The target was a DUF1127 domain-containing protein from Rhodobacterales, possibly a single domain of it. Its site lay in the C-terminal helices and loops, where an antibody Fv was modelled around the end of the chain. Every structure and binding outcome here was computed, and nothing was measured.

Target: MATVSSHVSAPAGIFAKLSAFFHSVSVALVAYMERRTRADQIAALQAKSDEELAKMGVNRDNIPAYVFRDLFYV

Starting Fv: VH: EVKLEESGGGLVQPGGSMKLSCVASGISFSDLQVSWVRQSPEKGLEWVAEIGMEEYGYATHYAASVKGRFTISRDDSKSSVYLQMNNLRPEDTGIYYCTTLIIDGELKNYWGQGTSLTVSS VL: DIVLTQSPASLAVSLGQRATISCRASESVVKEGISLLNWFQQRPGQPPKLLIYAASNLASGVPARFSGSGSGTDFSLNIHPMEEDDTAMYFCQQTTKHPKTFGGGTKLEIK

Folding the sequences together gives this model.
């Protein structure tokens, strides 16, 4: 029965291997992954109605700036 | 109207402690990153510490010169951010500002008026 | 740490003329394709005021006579035409890497 594995936590060794893999990948791959996350966030907000965006204090014209806002803090 | 107000500065001897507060009105800090920036005639503007927004787990960062001595914290129910400063040195002397930003059709950056700290014998 | 070197340290400019302030970073300030280089104005007795973010974008309420240019490591703030109210200190700042750092400042005044 293959269905029992869902409650088993990953061992610490798996974390180390994933971390080593991530650190060994090129800067270009990391930049690509970051752009994918931003693109997904932009798409999710673009799919919202103008009313939903207004509740968040976001207008459609500033969705990219809102998604990237963490980079601009002083 | 959005306003930030720092308080808690004053005169303190070297090795002493002080706690600064930054209170926002017209806005809640709950979705915002807040930074402390200090200024002195000798060193100009110097970023000191920051506390991140909830989305990023309230991550904190410190300048090397204050790490281990200063602790930034927040209480979003009071729209407040604090800077606990221990083992103060003369080089910590300056005006301390809190600052944040909002993106609301355009980028708006807010600073308080500053609170003065003097560390001297 | 990324060191920002401003030049000149002091500048006097006639009314109506062009003021140009330089900021050079010790390493690239690009993150996710964006040059994270800000410019601040500080008038005497006031907190800093953001003029330019991400190298070339005007902050809210900043007049178009302010402009920023450059990328990577070399940046400029341009003020044209120079007005009396522009007498102030000007600072660049990078937010690409911790610790976030400021330039040493440029004092700008009317000649």

The prefixes H: and L: mark the heavy and light chains, each numbered sequentially, and unprefixed residues belong to the target. Each trial was compared with the parent sequence, the best design up to that point, which was replaced only by an improvement.

## Trial 1

L:Lys100Tyr was predicted to be deleterious. The CDR-L3 lysine had hydrogen-bonded to the Tyr73 backbone and packed against the terminal Val74. The variant could not be placed reliably, but a rigid ring may be a poor substitute for a flexible amine here.

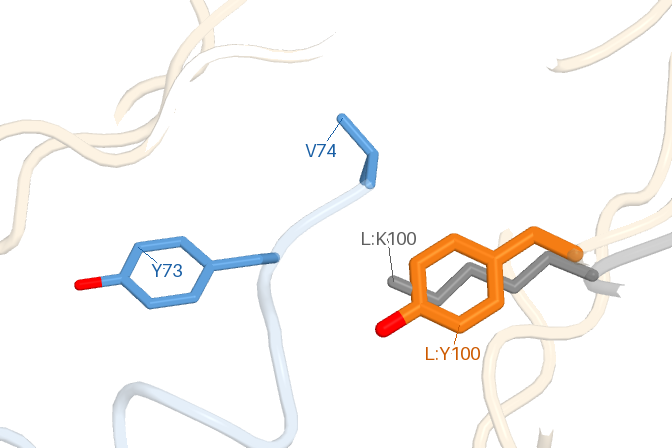
L:Lys100Tyr beside Tyr73 and Val74, with the old side chain gray, the new one orange and target residues blue. In every panel, a dashed line is a polar contact in that particular model; a bond that most other predictions lack is treated as absent in the text.

## Trial 2

With H:Leu101Ile + H:Asn109Leu + L:Ala54Gly, the modelled interaction got weaker. H:Leu101 in CDR-H3 had rested against Phe72 and Tyr73, while H:Asn109 only grazed Val74 and L:Ala54 grazed Phe72. No dependable pose emerged to explain the loss.

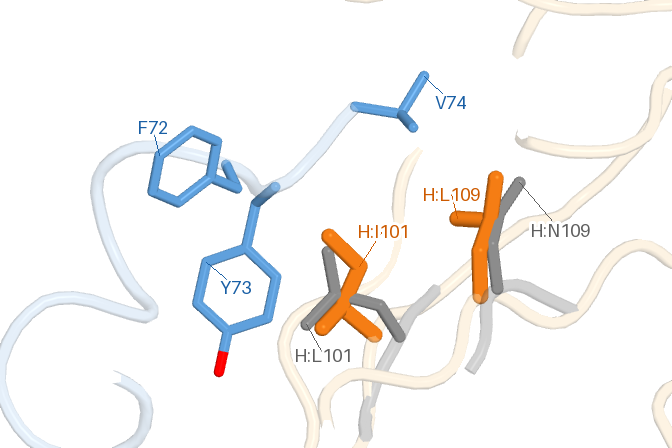
H:Leu101Ile + H:Asn109Leu near Phe72, Tyr73 and Val74.

## Trial 3

H:Asp31Tyr + H:Tyr56Arg + L:Ile34Ser + L:Leu36Val was predicted to be harmful. H:Asp31 had brushed Tyr73, and H:Tyr56 had packed against Asp70. In CDR-L1, L:Ile34 had covered Phe68, and L:Leu36 had covered Leu71 and Phe72. Shrinking both may have exposed this hydrophobic patch, though the variant's pose was uncertain.

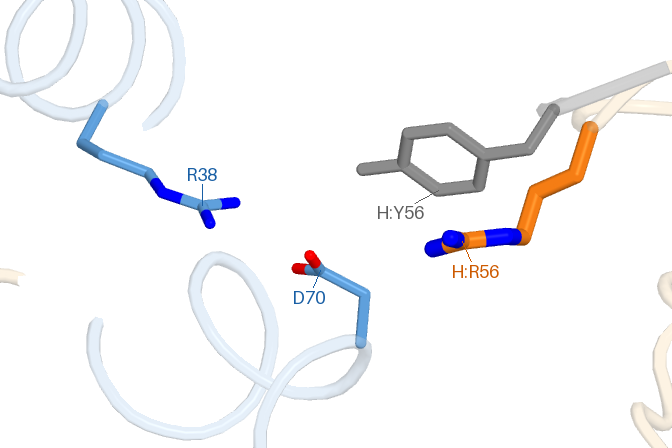
H:Tyr56Arg with Arg38 and Asp70, the variant overlaid on the parent's pose.

## Trial 4

H:Ile103Asn + H:Asp104Ser + L:Ile34Gln weakened the modelled interaction. Polar amides replaced the isoleucines that had packed against Ala65 and Arg69 (H:Ile103) and Phe68 (L:Ile34), whereas H:Asp104 had hardly reached Asn62. Lost nonpolar packing was a plausible cause, with no reliable pose to confirm it.

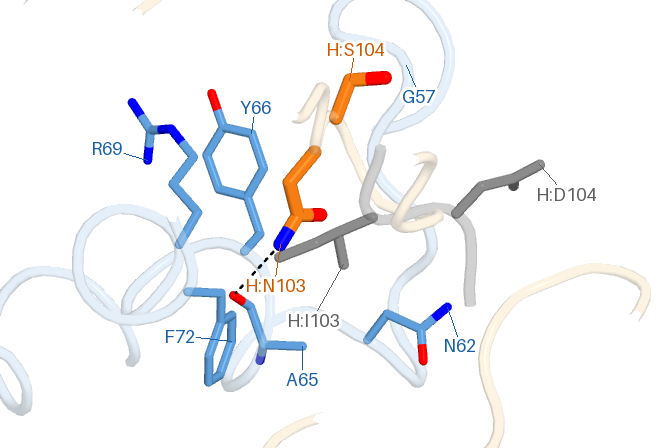
H:Ile103Asn + H:Asp104Ser near Asn62, Ala65, Tyr66 and Arg69.

## Trial 5

H:Asp104Gly + H:Asn109Asp + L:Tyr53Ile was predicted to be beneficial and became the parent sequence. Where the aspartate had skimmed Asn62, the backbone of H:Gly104 now hydrogen-bonded to Asn62 and the Asn59 backbone. H:Gly105 paired with the Gly57 backbone, and H:Ile103 gained Tyr66. Glycine may have let CDR-H3 settle closer, although it was not tested alone.

Framework L:Ile53 kept the tyrosine's contact with Phe72, and H:Asp109 made no lasting contact. H:Tyr56 gained Tyr73, while H:Met53 left Arg69 and Asp70, and H:Leu107 left Phe72.

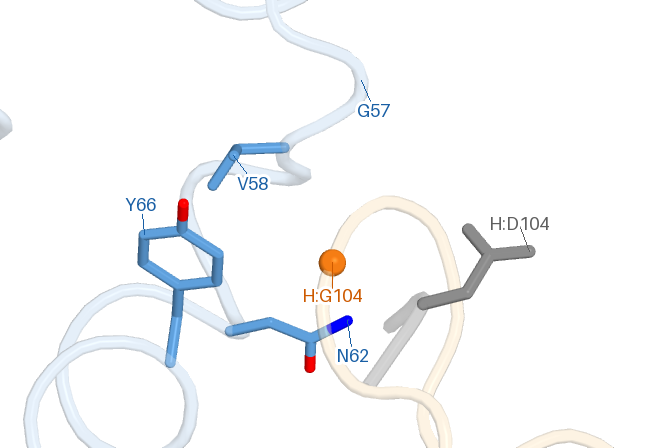
H:Asp104Gly beside Gly57, Val58, Asn62 and Tyr66.

## Trial 6

L:Thr95Ser was predicted to be harmful. Both residues at this CDR-L3 position hydrogen-bonded to the Leu71 backbone, so the contacts did not explain the result. Threonine's methyl group may help hold the hydroxyl in place.

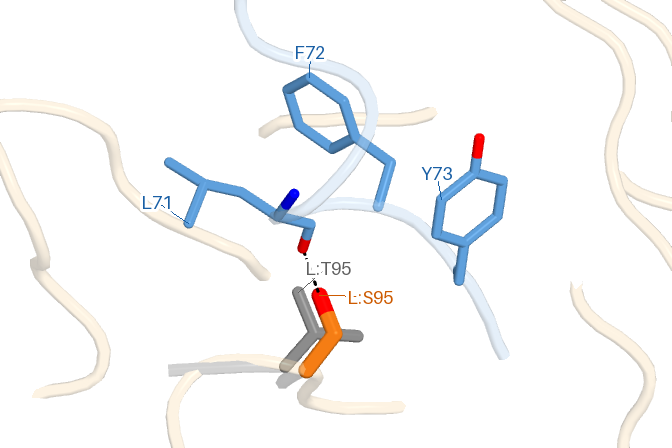
L:Thr95Ser beside Leu71, Phe72 and Tyr73.

## Trial 7

The modelled interaction got stronger with H:Gly105His, which was carried forward. Histidine kept the backbone pairing with Gly57, and its own backbone added hydrogen bonds to Asn59 and Asn62. A residue less flexible than glycine may have steadied the loop, outweighing lost packing at Asp70 and Phe72.

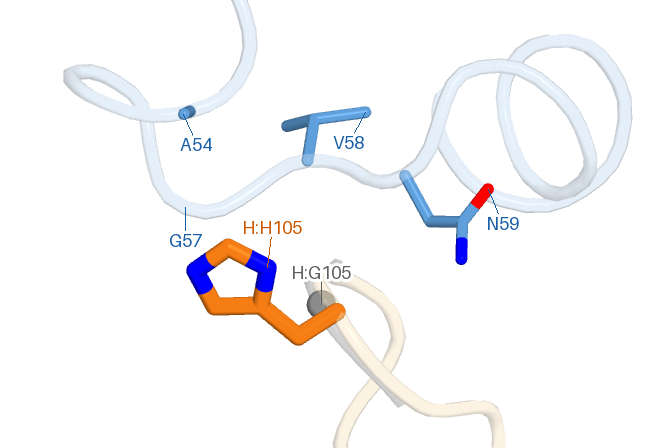
H:Gly105His beside Ala54, Gly57, Val58 and Asn59.

## Trial 8

H:Ser35His + H:Leu101Ile + L:Lys31Met + L:Leu36Ile was predicted to be strongly deleterious. H:Ser35 had hydrogen-bonded to the Val74 backbone, and histidine extended this to bonding and packing with both Tyr73 and Val74. However, framework H:Trp111 lost Val74 and H:Ile101 lost Phe72, while the light-chain replacements kept their partners. The bulkier histidine may have crowded the terminus despite its extra contacts.

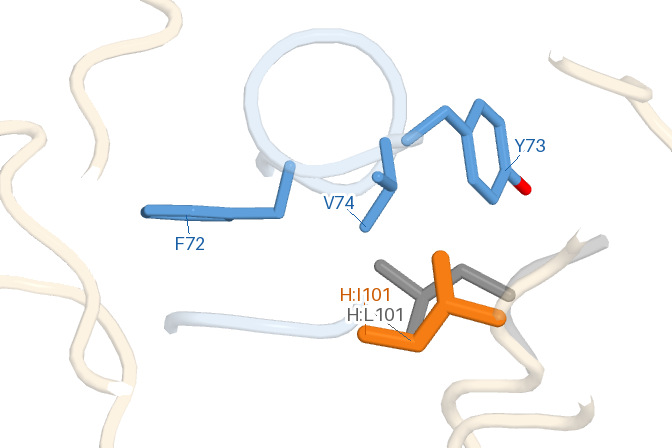
H:Leu101Ile beside Phe72, Tyr73 and Val74.

## Trial 9

H:His105Arg was predicted to be helpful and entered the parent sequence. Arginine gave up the bond to Asn59 but kept those to Gly57 and Asn62, packed against Gly57 and hydrogen-bonded to the Ala54 backbone. Its long, positively charged side chain probably suited the exposed carbonyl at that helix end.

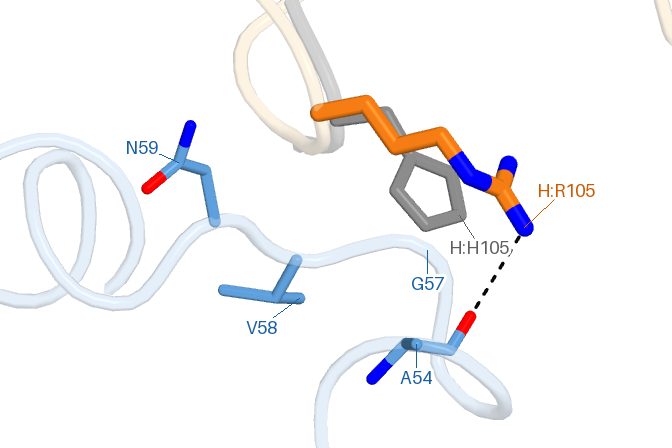
H:His105Arg beside Ala54, Gly57, Val58 and Asn59.

## Trial 10

H:Met53His + H:Tyr56Gln + H:Leu107Val + L:Val29Leu strengthened the modelled interaction, and all four were kept. In CDR-H2, histidine replaced methionine's packing on Tyr73 with a hydrogen bond, while glutamine largely withdrew from Asp70 and Tyr73. H:Val107 remained marginal, and L:Leu29 stayed off the target.

Elsewhere, L:Asn38 bonded to the Phe72 backbone, L:Glu32 gained Leu71, and L:Gln93 packed against Val74. The tail seemed better seated, but no single mutation could be credited.

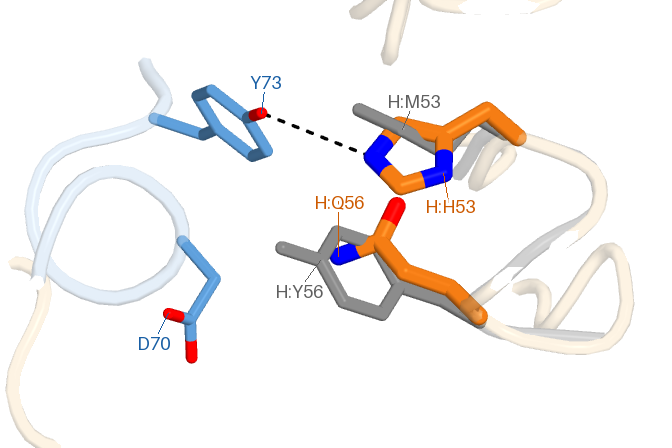
H:Tyr56Gln + H:Met53His beside Asp70 and Tyr73.

## Trial 11

With L:Gly33Pro, the modelled interaction got much weaker. Glycine had only brushed Arg35, whereas proline packed against Ile42 and Phe68. Neighboring L:Glu32 lost its salt bridge to Arg38 and its contact with Leu71, though it also escaped the like charge of Glu34. Proline's constrained backbone probably reshaped CDR-L1 at a cost the new packing could not repay.

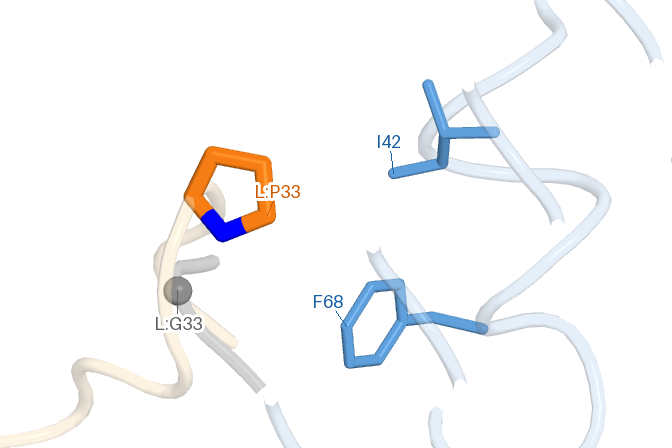
L:Gly33Pro with Ile42 and Phe68, the parent overlaid on the new pose.

## Trial 12

H:Ile103Leu was predicted to be very harmful. Leucine retained Ala65 and Arg69 but traded Tyr66 for Phe72, and L:Asn38 lost its bond to the Phe72 backbone. Because the two side chains are isomers, the position of the branch probably mattered more than size or hydrophobicity.

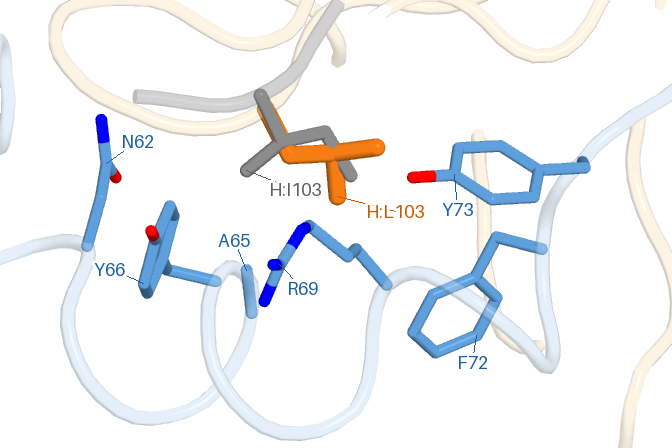
H:Ile103Leu among Ala65, Tyr66, Arg69 and Phe72.

## Trial 13

H:Gln33Leu + H:Gln56Tyr + H:Ile103Val + H:Arg105Gly was predicted to be deleterious. H:Leu33 still packed against Tyr73, and H:Val103 kept isoleucine's partners. H:Tyr56 regained Asp70 and Tyr73, hydrogen-bonding to the latter as H:His53 ceased to. H:Gly105 retained the backbone bonds but lost arginine's reach to Ala54 and packing on Gly57, a likely contributor given trials 7 and 9.

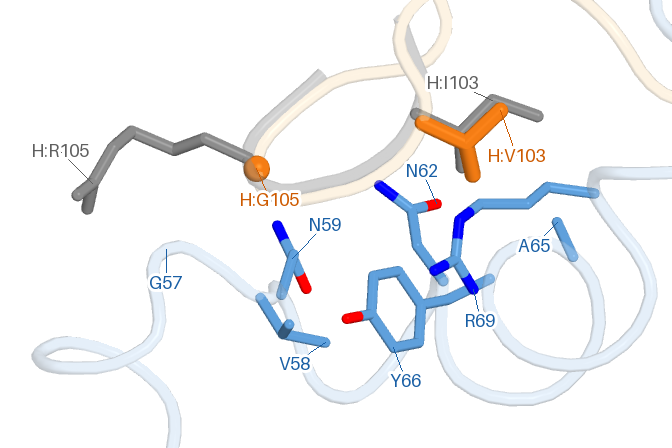
H:Arg105Gly + H:Ile103Val with Gly57, Asn62, Ala65 and Tyr66, the parent overlaid on the new pose.

## Trial 14

H:Thr99Asn + H:Leu101Ile + L:Lys31Ser + L:Gln93Asn was predicted to be neutral, so the parent sequence stayed. Both asparagines loosened contact with Val74, which also lost H:Trp111 but gained H:Trp47 and L:Phe102, perhaps in compensation. L:Ser31 let go of Leu71, and the H:His53 bond to Tyr73 disappeared. H:Ile101 held both Phe72 and Tyr73, suggesting that it need not have caused the losses in trials 2 and 8.

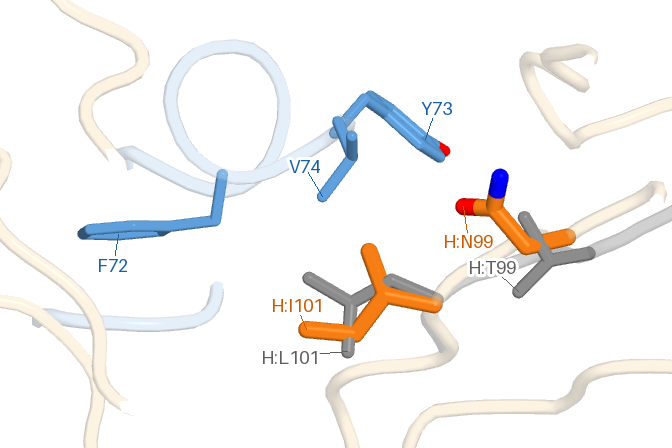
H:Leu101Ile + H:Thr99Asn beside Phe72, Tyr73 and Val74.

## Trial 15

H:Val107Ala + L:Ile53Leu + L:Lys100Arg greatly weakened the modelled interaction. The first two left their own contacts unchanged, but arginine lost lysine's bond to the Tyr73 backbone and only skimmed the tail. H:His53, H:Trp111 and L:Asn38 also lost their hold there. Together with trial 1, this suggested that lysine's compact amine mattered beyond its charge.

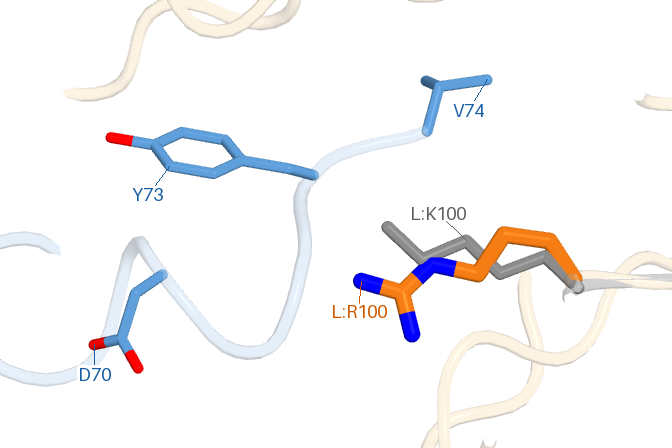
L:Lys100Arg with Asp70, Tyr73 and Val74, the parent overlaid on the new pose.

## Trial 16

H:Thr99Trp + L:Leu36Met + L:Ile53Ala was predicted to be highly deleterious. The original residues had packed against Val74 (H:Thr99), Leu71 (L:Leu36) and Phe72 (both light-chain positions). Tryptophan may have overfilled the space around Val74 while alanine uncovered Phe72, but the pose was too uncertain to tell.

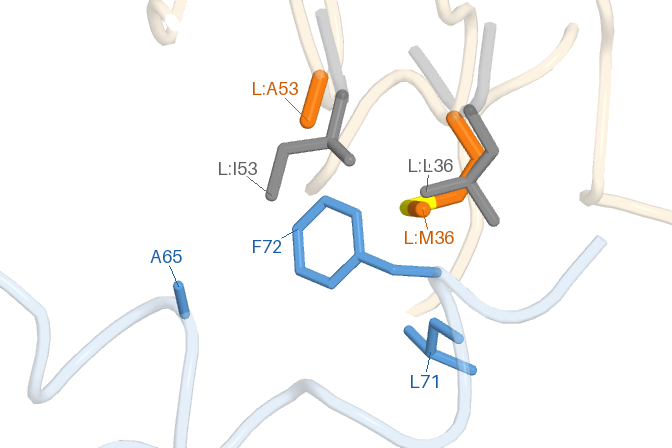
L:Leu36Met + L:Ile53Ala near Ala65, Leu71 and Phe72.

## What the target wants

The best design came from trial 10 and carried H:Met53His + H:Tyr56Gln + H:Asp104Gly + H:Gly105Arg + H:Leu107Val + H:Asn109Asp + L:Val29Leu + L:Tyr53Ile. Its interface was modelled with confidence, and its predicted binding was far better than that of the starting Fv.

Final Fv: VH: EVKLEESGGGLVQPGGSMKLSCVASGISFSDLQVSWVRQSPEKGLEWVAEIGHEEQGYATHYAASVKGRFTISRDDSKSSVYLQMNNLRPEDTGIYYCTTLIIGREVKDYWGQGTSLTVSS VL: DIVLTQSPASLAVSLGQRATISCRASESLVKEGISLLNWFQQRPGQPPKLLIIAASNLASGVPARFSGSGSGTDFSLNIHPMEEDDTAMYFCQQTTKHPKTFGGGTKLEIK

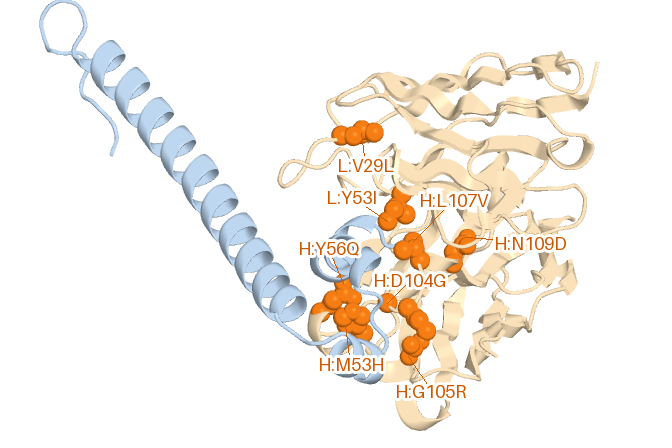
The final complex, with the target pale blue, the binder pale orange and side chains differing from the start shown as orange spheres.

The predictions favored enclosing the Leu71–Val74 tail with nonpolar side chains, including H:Leu101, H:Trp111, L:Ile34, L:Leu36, L:Phe40 and L:Ile53. Hydrogen bonds from H:Ser35, L:Asn38, L:Thr95 and L:Lys100 held its backbone, and H:His53 bonded to Tyr73. In CDR-H3, they favored the branched H:Ile103 against Ala65, Tyr66 and Arg69, followed by H:Gly104 and the long H:Arg105 along the stretch from Ala54 to Asn62. In CDR-L1, they favored a flexible L:Gly33 beside the salt bridge from L:Glu32 to Arg38.

They disfavored proline at L:33, leucine at H:103, serine at L:95 and tyrosine at L:100. With less certainty, since the mutations came in groups, they also argued against extra bulk around Val74 and against smaller or polar residues over Phe68 and Phe72.